# Designing a minibinder against a Mycoplasma ToxN/AbiQ family toxin

The target was a type III toxin-antitoxin system toxin of the ToxN/AbiQ family, from Mycoplasma.

Target sequence: MKDFGLYVIDNKYLKFLYEIDKEVYYNPYKKAKPFVGIIIFLDNLNYFIPIISAKPKHSKLKTSSREHILITTTISDNNLSNKVYKKHMNNYIQILSLIDIKKMIPAPEGTYTKLNFNDFDPTYKKLLLKEYEFCLKNKQKIYKTATNLYTKQKETGVVLKRHCNFTILENSMNNWKNKK

Starting binder sequence: MLYSDLSREQRRALASRELDDVPGVSPEEREEMISIIERAMALGLPPPDPDDNDGDAGRTPLQVMRDAAAAIDAQ

All structures and outcomes here were computed, and none rests on a binding measurement.

## Candidate 1: P48D

With P48D, predicted affinity was far lower than for the starting design, which remained the template, the best design so far. Pro48, in a binder loop, had rested against the target's Tyr29, and the aspartate version had no reliable docked arrangement. Proline stiffens a loop and offers a nonpolar surface to an aromatic ring, so a flexible, charged replacement probably gave up both advantages.

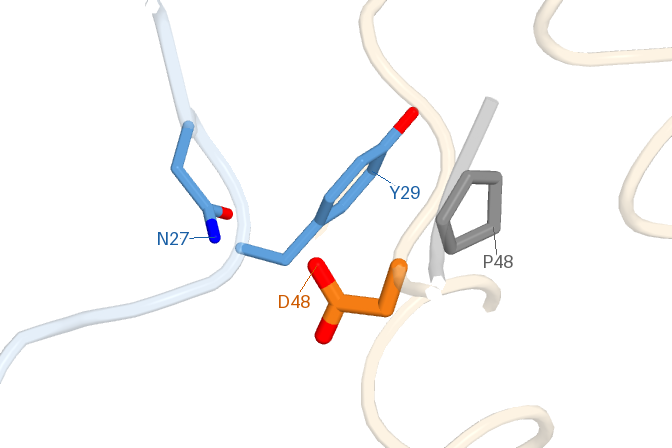
P48D is overlaid on the template's pose near target Asn27 and Tyr29, with the old side chain gray, the new one orange and target residues blue. Dashes in these pictures mark polar contacts in a single prediction; a bond that most other predictions lack is treated as absent in the text.

## Candidate 2: A40P + L45A + D49P

This combination was predicted to diminish binding sharply and was dropped. Binder Ala40, in the second helix, had grazed target Tyr29, and the loop residue Leu45 had brushed Tyr18 and Tyr29. Binder Asp49 had formed salt bridges with target Lys55 and Lys57. No dependable complex emerged afterwards. Losing that charge pairing or distorting the helix with proline could each have contributed.

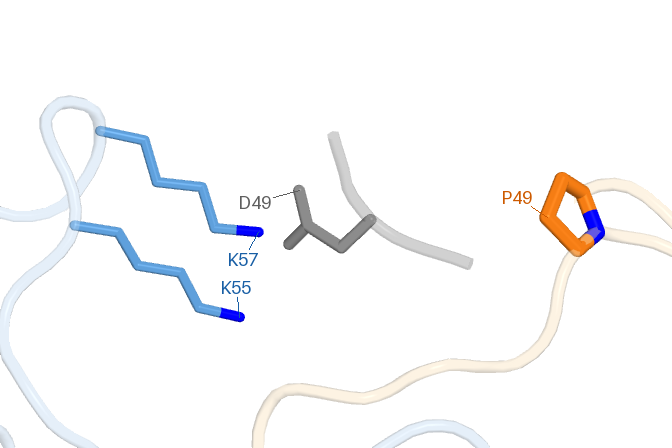
D49P is superimposed on the template's pose beside target Lys55 and Lys57.

## Candidate 3: L2A + P48L

The predicted effect of L2A + P48L was strongly negative, and the template was kept. Binder Leu2 had only skimmed target Glu19 and Lys22, and alanine made no lasting contact. Leu48 still lay against target Tyr29, which binder Leu45 and Ala71 now joined, while binder Ala57 reached target Asn82.

However, binder Asp52 lost its hydrogen bond to target Asn27 and its packing with Lys30, and binder Asp54 lost its hydrogen bond to the Lys31 backbone. This suggested that Pro48 helped shape the loop that followed it, although L2A may have shared the blame.

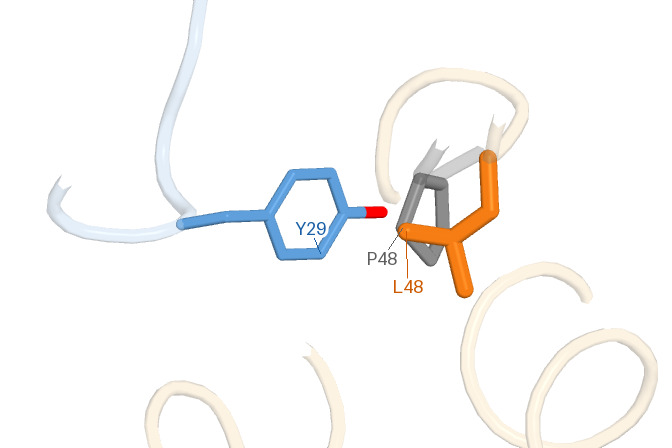
P48L is shown next to target Tyr29.

## Candidate 4: L2V + P48T

Predicted affinity fell steeply with L2V + P48T, so neither change was retained. The binder had previously met target Glu19 and Lys22 lightly through Leu2, and Tyr29 through Pro48, but now found no convincing placement. Charged, nonpolar and polar replacements for Pro48 had all accompanied large predicted losses, consistent with a need for the proline ring, though only aspartate was tested alone.

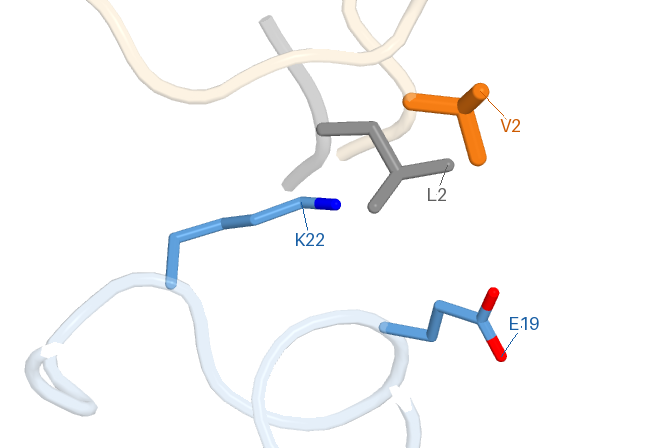
L2V is shown with target Glu19 and Lys22.

## Candidate 5: L45P + P46M + D49W

These changes were expected to reduce affinity greatly and were discarded. In the template, binder Pro46 nestled against target Tyr18, Tyr26 and Pro28, and its backbone hydrogen-bonded to Tyr29. The candidate replaced that compact ring with a flexible chain, put a proline at the lightly engaged position 45, and removed the charge facing target Lys55 and Lys57. Its docking was too uncertain to show which mattered most.

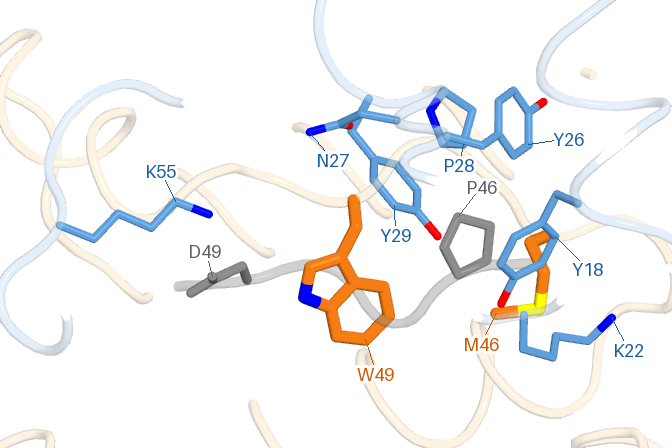
P46M + D49W is overlaid on the template's pose among target Tyr18, Lys22, Tyr26, Asn27, Pro28, Tyr29 and Lys55.

## Candidate 6: A71V

A71V was predicted to boost binding, and this candidate became the template. Ala71, in the binder's third helix, had hardly reached target Tyr29, whereas valine packed against it. The extra methyl groups probably filled space beside the ring, adding to the nonpolar surroundings supplied by binder Pro48, Ala68 and Ile72. Because the change was made alone, the predicted gain could be assigned to it.

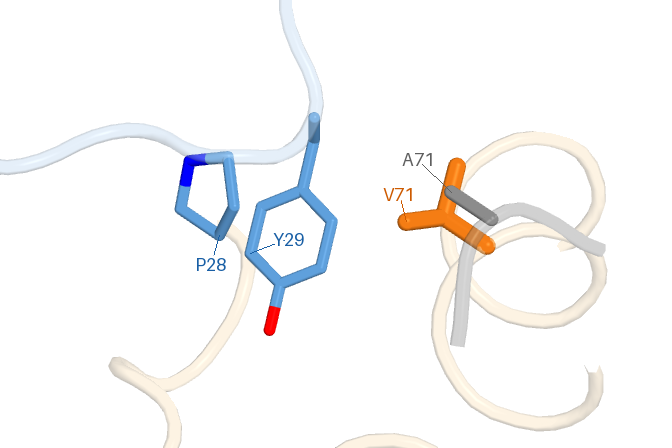
A71V is shown beside target Pro28 and Tyr29.

## Candidate 7: L45Q + D54V

Predicted affinity was essentially unchanged by L45Q + D54V, and the template stood. Binder Gln45 stayed at the fringe of target Tyr18 and Tyr29, much like leucine, and also brushed Pro28. Binder Asp54 had lain against target Lys30 and Ala32 and hydrogen-bonded to the backbone of Lys31, Ala32 and Lys33. Valine merely grazed Lys33.

Binder Asp52 also lost its salt bridge to target Lys30 and its packing with Lys55. The Asp54 network therefore appeared dispensable despite its extent, unless Gln45 was compensating.

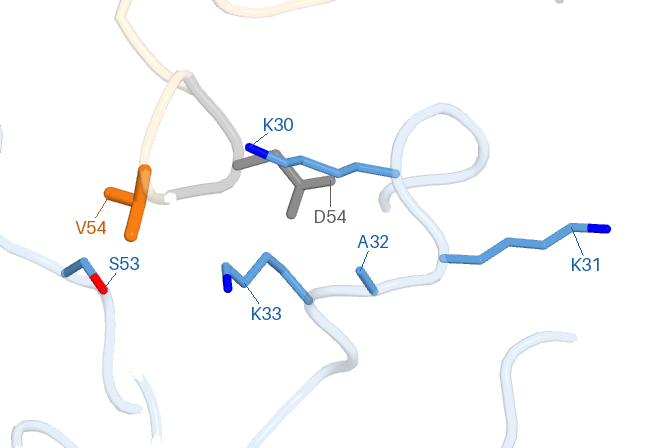
D54V is shown with target Lys30, Lys31, Ala32, Lys33 and Ser53.

## Candidate 8: M1L + P46V

A large decrease in predicted affinity followed M1L + P46V, which was set aside. Binder Met1 had made a backbone hydrogen bond to target Lys22, while leucine had no persistent contact. Val46 kept proline's contacts with target Tyr18, Tyr26 and Pro28, preserved the hydrogen bond to Tyr29 and also packed against that residue.

Farther along the loop, binder Asp49 and Asp52 stopped packing against target Lys55, and Asp51 against Pro56. Valine may have filled the local site without holding the loop as proline did, but the terminal change could not be excluded as a cause.

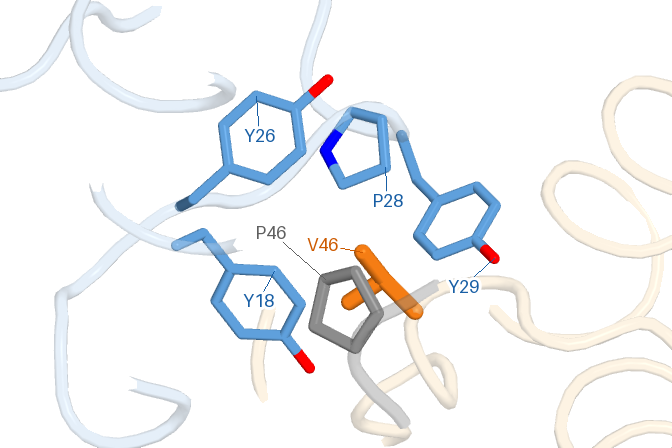
P46V is shown among target Tyr18, Tyr26, Pro28 and Tyr29.

## Candidate 9: P46A + I72Q

The pair P46A + I72Q gave much lower predicted affinity and was not carried forward. Binder Pro46 had occupied the patch around target Tyr18, Tyr26 and Pro28, and Ile72 had covered Tyr29 from the third helix. No trustworthy binding geometry remained. Shrinking one side chain and making the other polar plausibly weakened the same aromatic site from different directions.

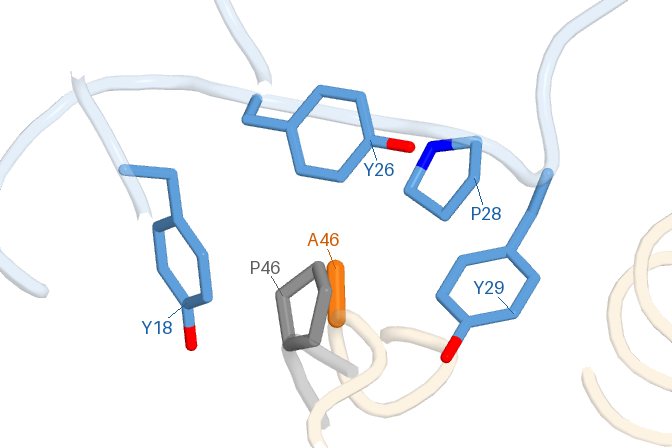
P46A is superimposed on the template's pose with target Tyr18, Tyr26, Pro28 and Tyr29.

## Candidate 10: A40W + A68V

For A40W + A68V the predicted effect was heavily negative, leaving the template in place. Both binder alanines had faced target Tyr29, Ala40 marginally and Ala68 closely, and the enlarged version could not be placed with confidence. Crowding of the tyrosine or of the binder's own helices was a possible cause, though neither change was isolated here.

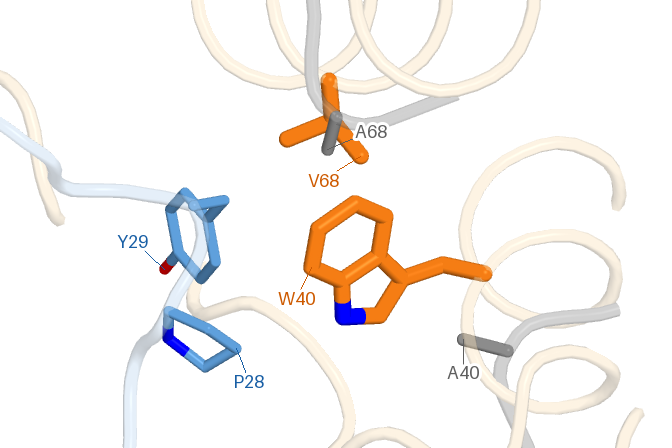
A40W + A68V is shown near target Pro28 and Tyr29.

## Candidate 11: N53D + D54Y

Predicted affinity increased with N53D + D54Y, and both changes entered the template. Binder Asn53 had lacked a stable partner, but aspartate formed a salt bridge with target Lys30. Binder Tyr54 gave up the contacts with target Lys30 through Lys33 and settled against Pro56, Asn82 and Val84, a partly nonpolar surface suited to a broad ring.

Binder Asp52 switched its salt bridge from target Lys30 to Lys55, although it no longer packed against Lys55, and binder Asp56 paired with Lys33. The loop seemed to have matched its acids to the lysines better while reaching a patch that Val54 had not. The credit belonged to the pair.

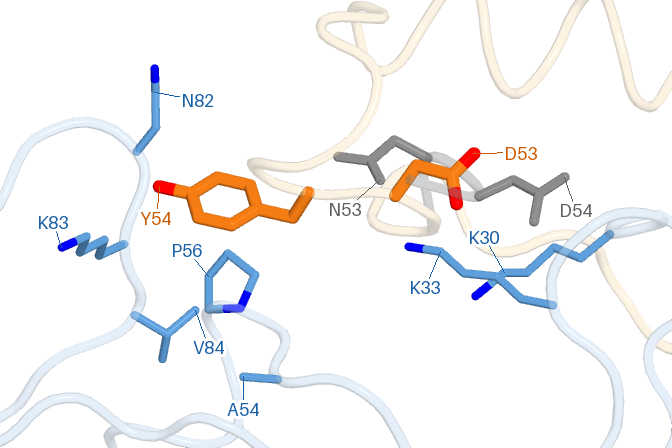
N53D + D54Y is shown with the earlier binder laid onto the new pose, near target Lys30, Lys33, Pro56, Asn82 and Val84.

## Candidate 12: E18S + A40Y + I72N

This set was predicted to diminish binding severely, and none of it was kept. Binder Glu18, in the first helix, had made only glancing contact with target Arg162. Ala40 had bordered target Tyr29, and Ile72 had pressed against it. The candidate lacked a credible bound position. It repeated features of earlier predicted losses, a bulky residue at 40 and a polar amide at 72, without separating them.

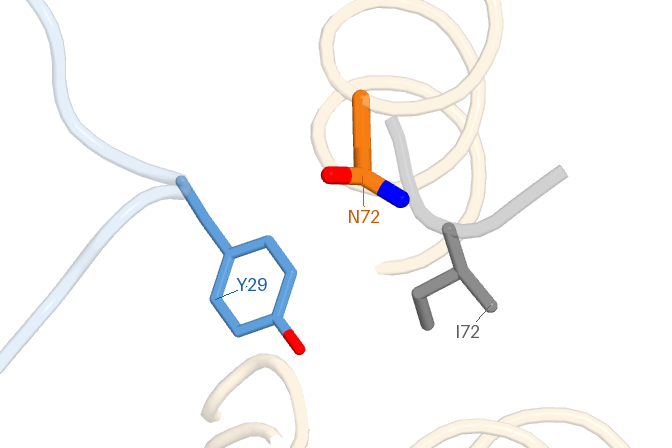
I72N is overlaid on the template's pose beside target Tyr29.

## Candidate 13: A68R + I72A

A68R + I72A was expected to reduce affinity, so the template did not move. Binder Arg68 still contacted target Tyr29, but Ala72 scarcely reached the ring that isoleucine had covered. Binder Asp53 gained a salt bridge to target Lys33, which was evidently not enough. Thinner nonpolar cover was a likely cost, as was perhaps a long, positive side chain near a lysine-rich target loop.

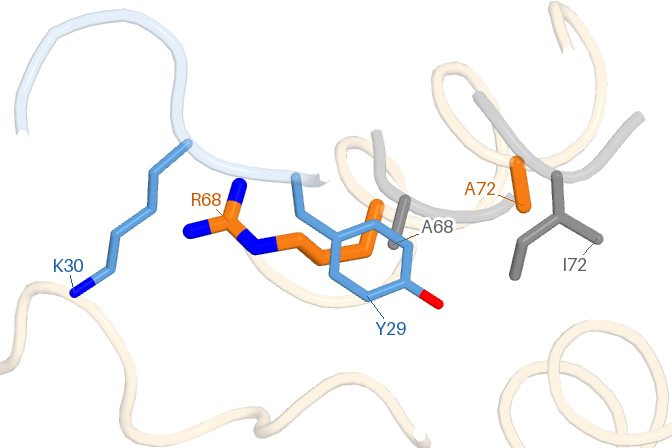
A68R + I72A is shown with target Tyr29 and Lys30.

## Candidate 14: R59V + M65I + A70R

The predicted effect of R59V + M65I + A70R was positive, and the candidate replaced the template. Binder position 59 lay in a loop and positions 65 and 70 in the third helix, and none touched the target consistently before or after. Binder Asp53 gained a salt bridge to target Lys33, but that had also appeared in candidate 13. The contacts thus did not explain the result. An indirect effect on the binder's fold was possible.

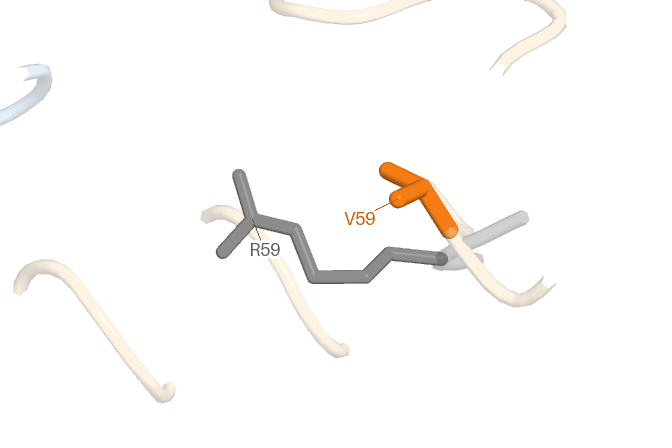
R59V is shown with no target residue close enough to be drawn.

## Candidate 15: D21W + L45F + D51W

Predicted affinity dropped a long way with D21W + L45F + D51W, and the changes were rejected. Binder position 21, previously unengaged, now reached target Pro56, Lys57 and Lys60. Phe45 packed against target Tyr29, which leucine had only brushed, and Trp51 lay on Lys55 and Pro56 as aspartate had. Meanwhile binder Tyr54 lost contact with target Pro56. The tryptophans may have crowded it out, and removing acids near target lysines probably cost electrostatic attraction.

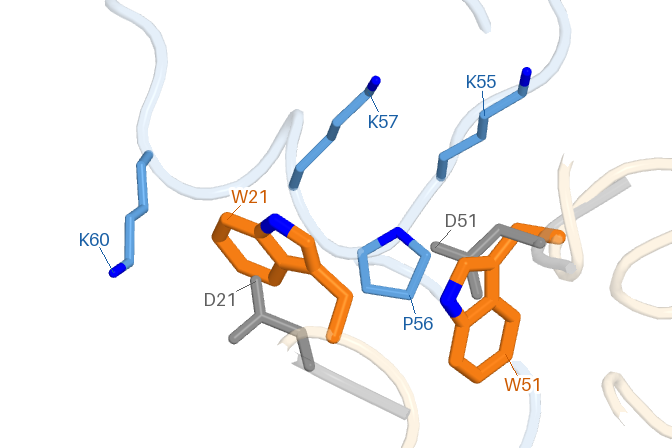
D21W + D51W is shown beside target Lys55, Pro56, Lys57 and Lys60.

## Candidate 16: A68I

A68I alone made predicted affinity much lower and was not adopted. Binder Ile68 contacted target Tyr29 as alanine had, but the binder shifted on the target. Its Leu45 gained packing with Tyr29, Asp49 a salt bridge with Lys57, and Asp52 packing with Lys55. In exchange, binder Asp52 lost its hold on target Asn27 and Lys30, and Asp53 its salt bridge to Lys30. Position 68 apparently had little spare room, an inference that also fitted the valine and arginine candidates.

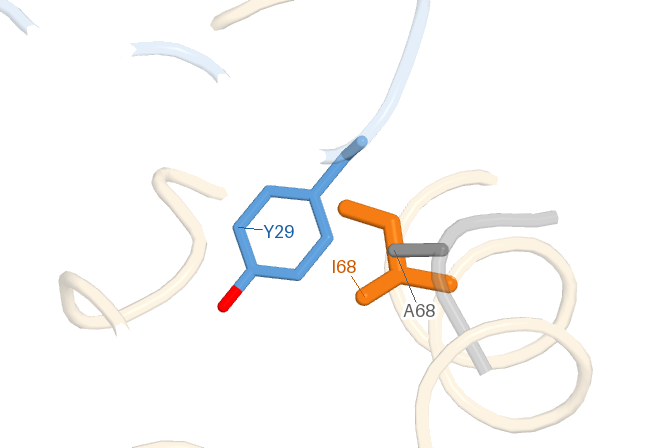
A68I is shown next to target Tyr29.

## The final design

Candidate 14 was the best overall, with far higher predicted affinity than the start and a confidently modelled interface. It carried N53D + D54Y + R59V + M65I + A70R + A71V.

Final binder sequence: MLYSDLSREQRRALASRELDDVPGVSPEEREEMISIIERAMALGLPPPDPDDDYGDAGVTPLQVIRDAARVIDAQ

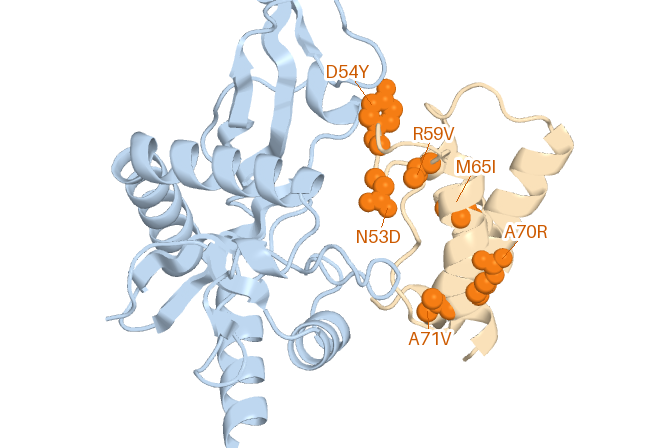
The whole final complex is shown with the target pale blue, the binder pale orange and side chains that differ from the start as orange spheres.

## What the predictions favored

The predictions favored a close nonpolar fit around target Tyr29, supplied by binder Pro48, a small Ala68, a slightly larger Val71 and a hydrophobic Ile72. Binder Pro46 complemented target Tyr18, Tyr26 and Pro28 and hydrogen-bonded to Tyr29 through its backbone. At the edge, binder Tyr3 rested on target Lys22 but was never varied.

They also favored an acidic binder loop facing the target's lysines. Asp49 and Asp52 paired with Lys55, Asp53 with Lys30 and Lys33, and Asp56 with Lys33. Asp52 also hydrogen-bonded to target Asn27, while Asp51 lay against Lys55 and Pro56. Within that loop, the aromatic Tyr54, introduced together with Asp53, covered target Pro56, Asn82 and Val84.

The clearest changes to avoid were aspartate at binder position 48 and isoleucine at 68, each a large predicted loss on its own. Evidence from combinations also argued against other replacements of Pro46 or Pro48, proline or bulky rings at 40, small or polar residues at 72, and removing the acids at 49 or 51. Added contacts were not favored when they came at the expense of the loop's existing fit.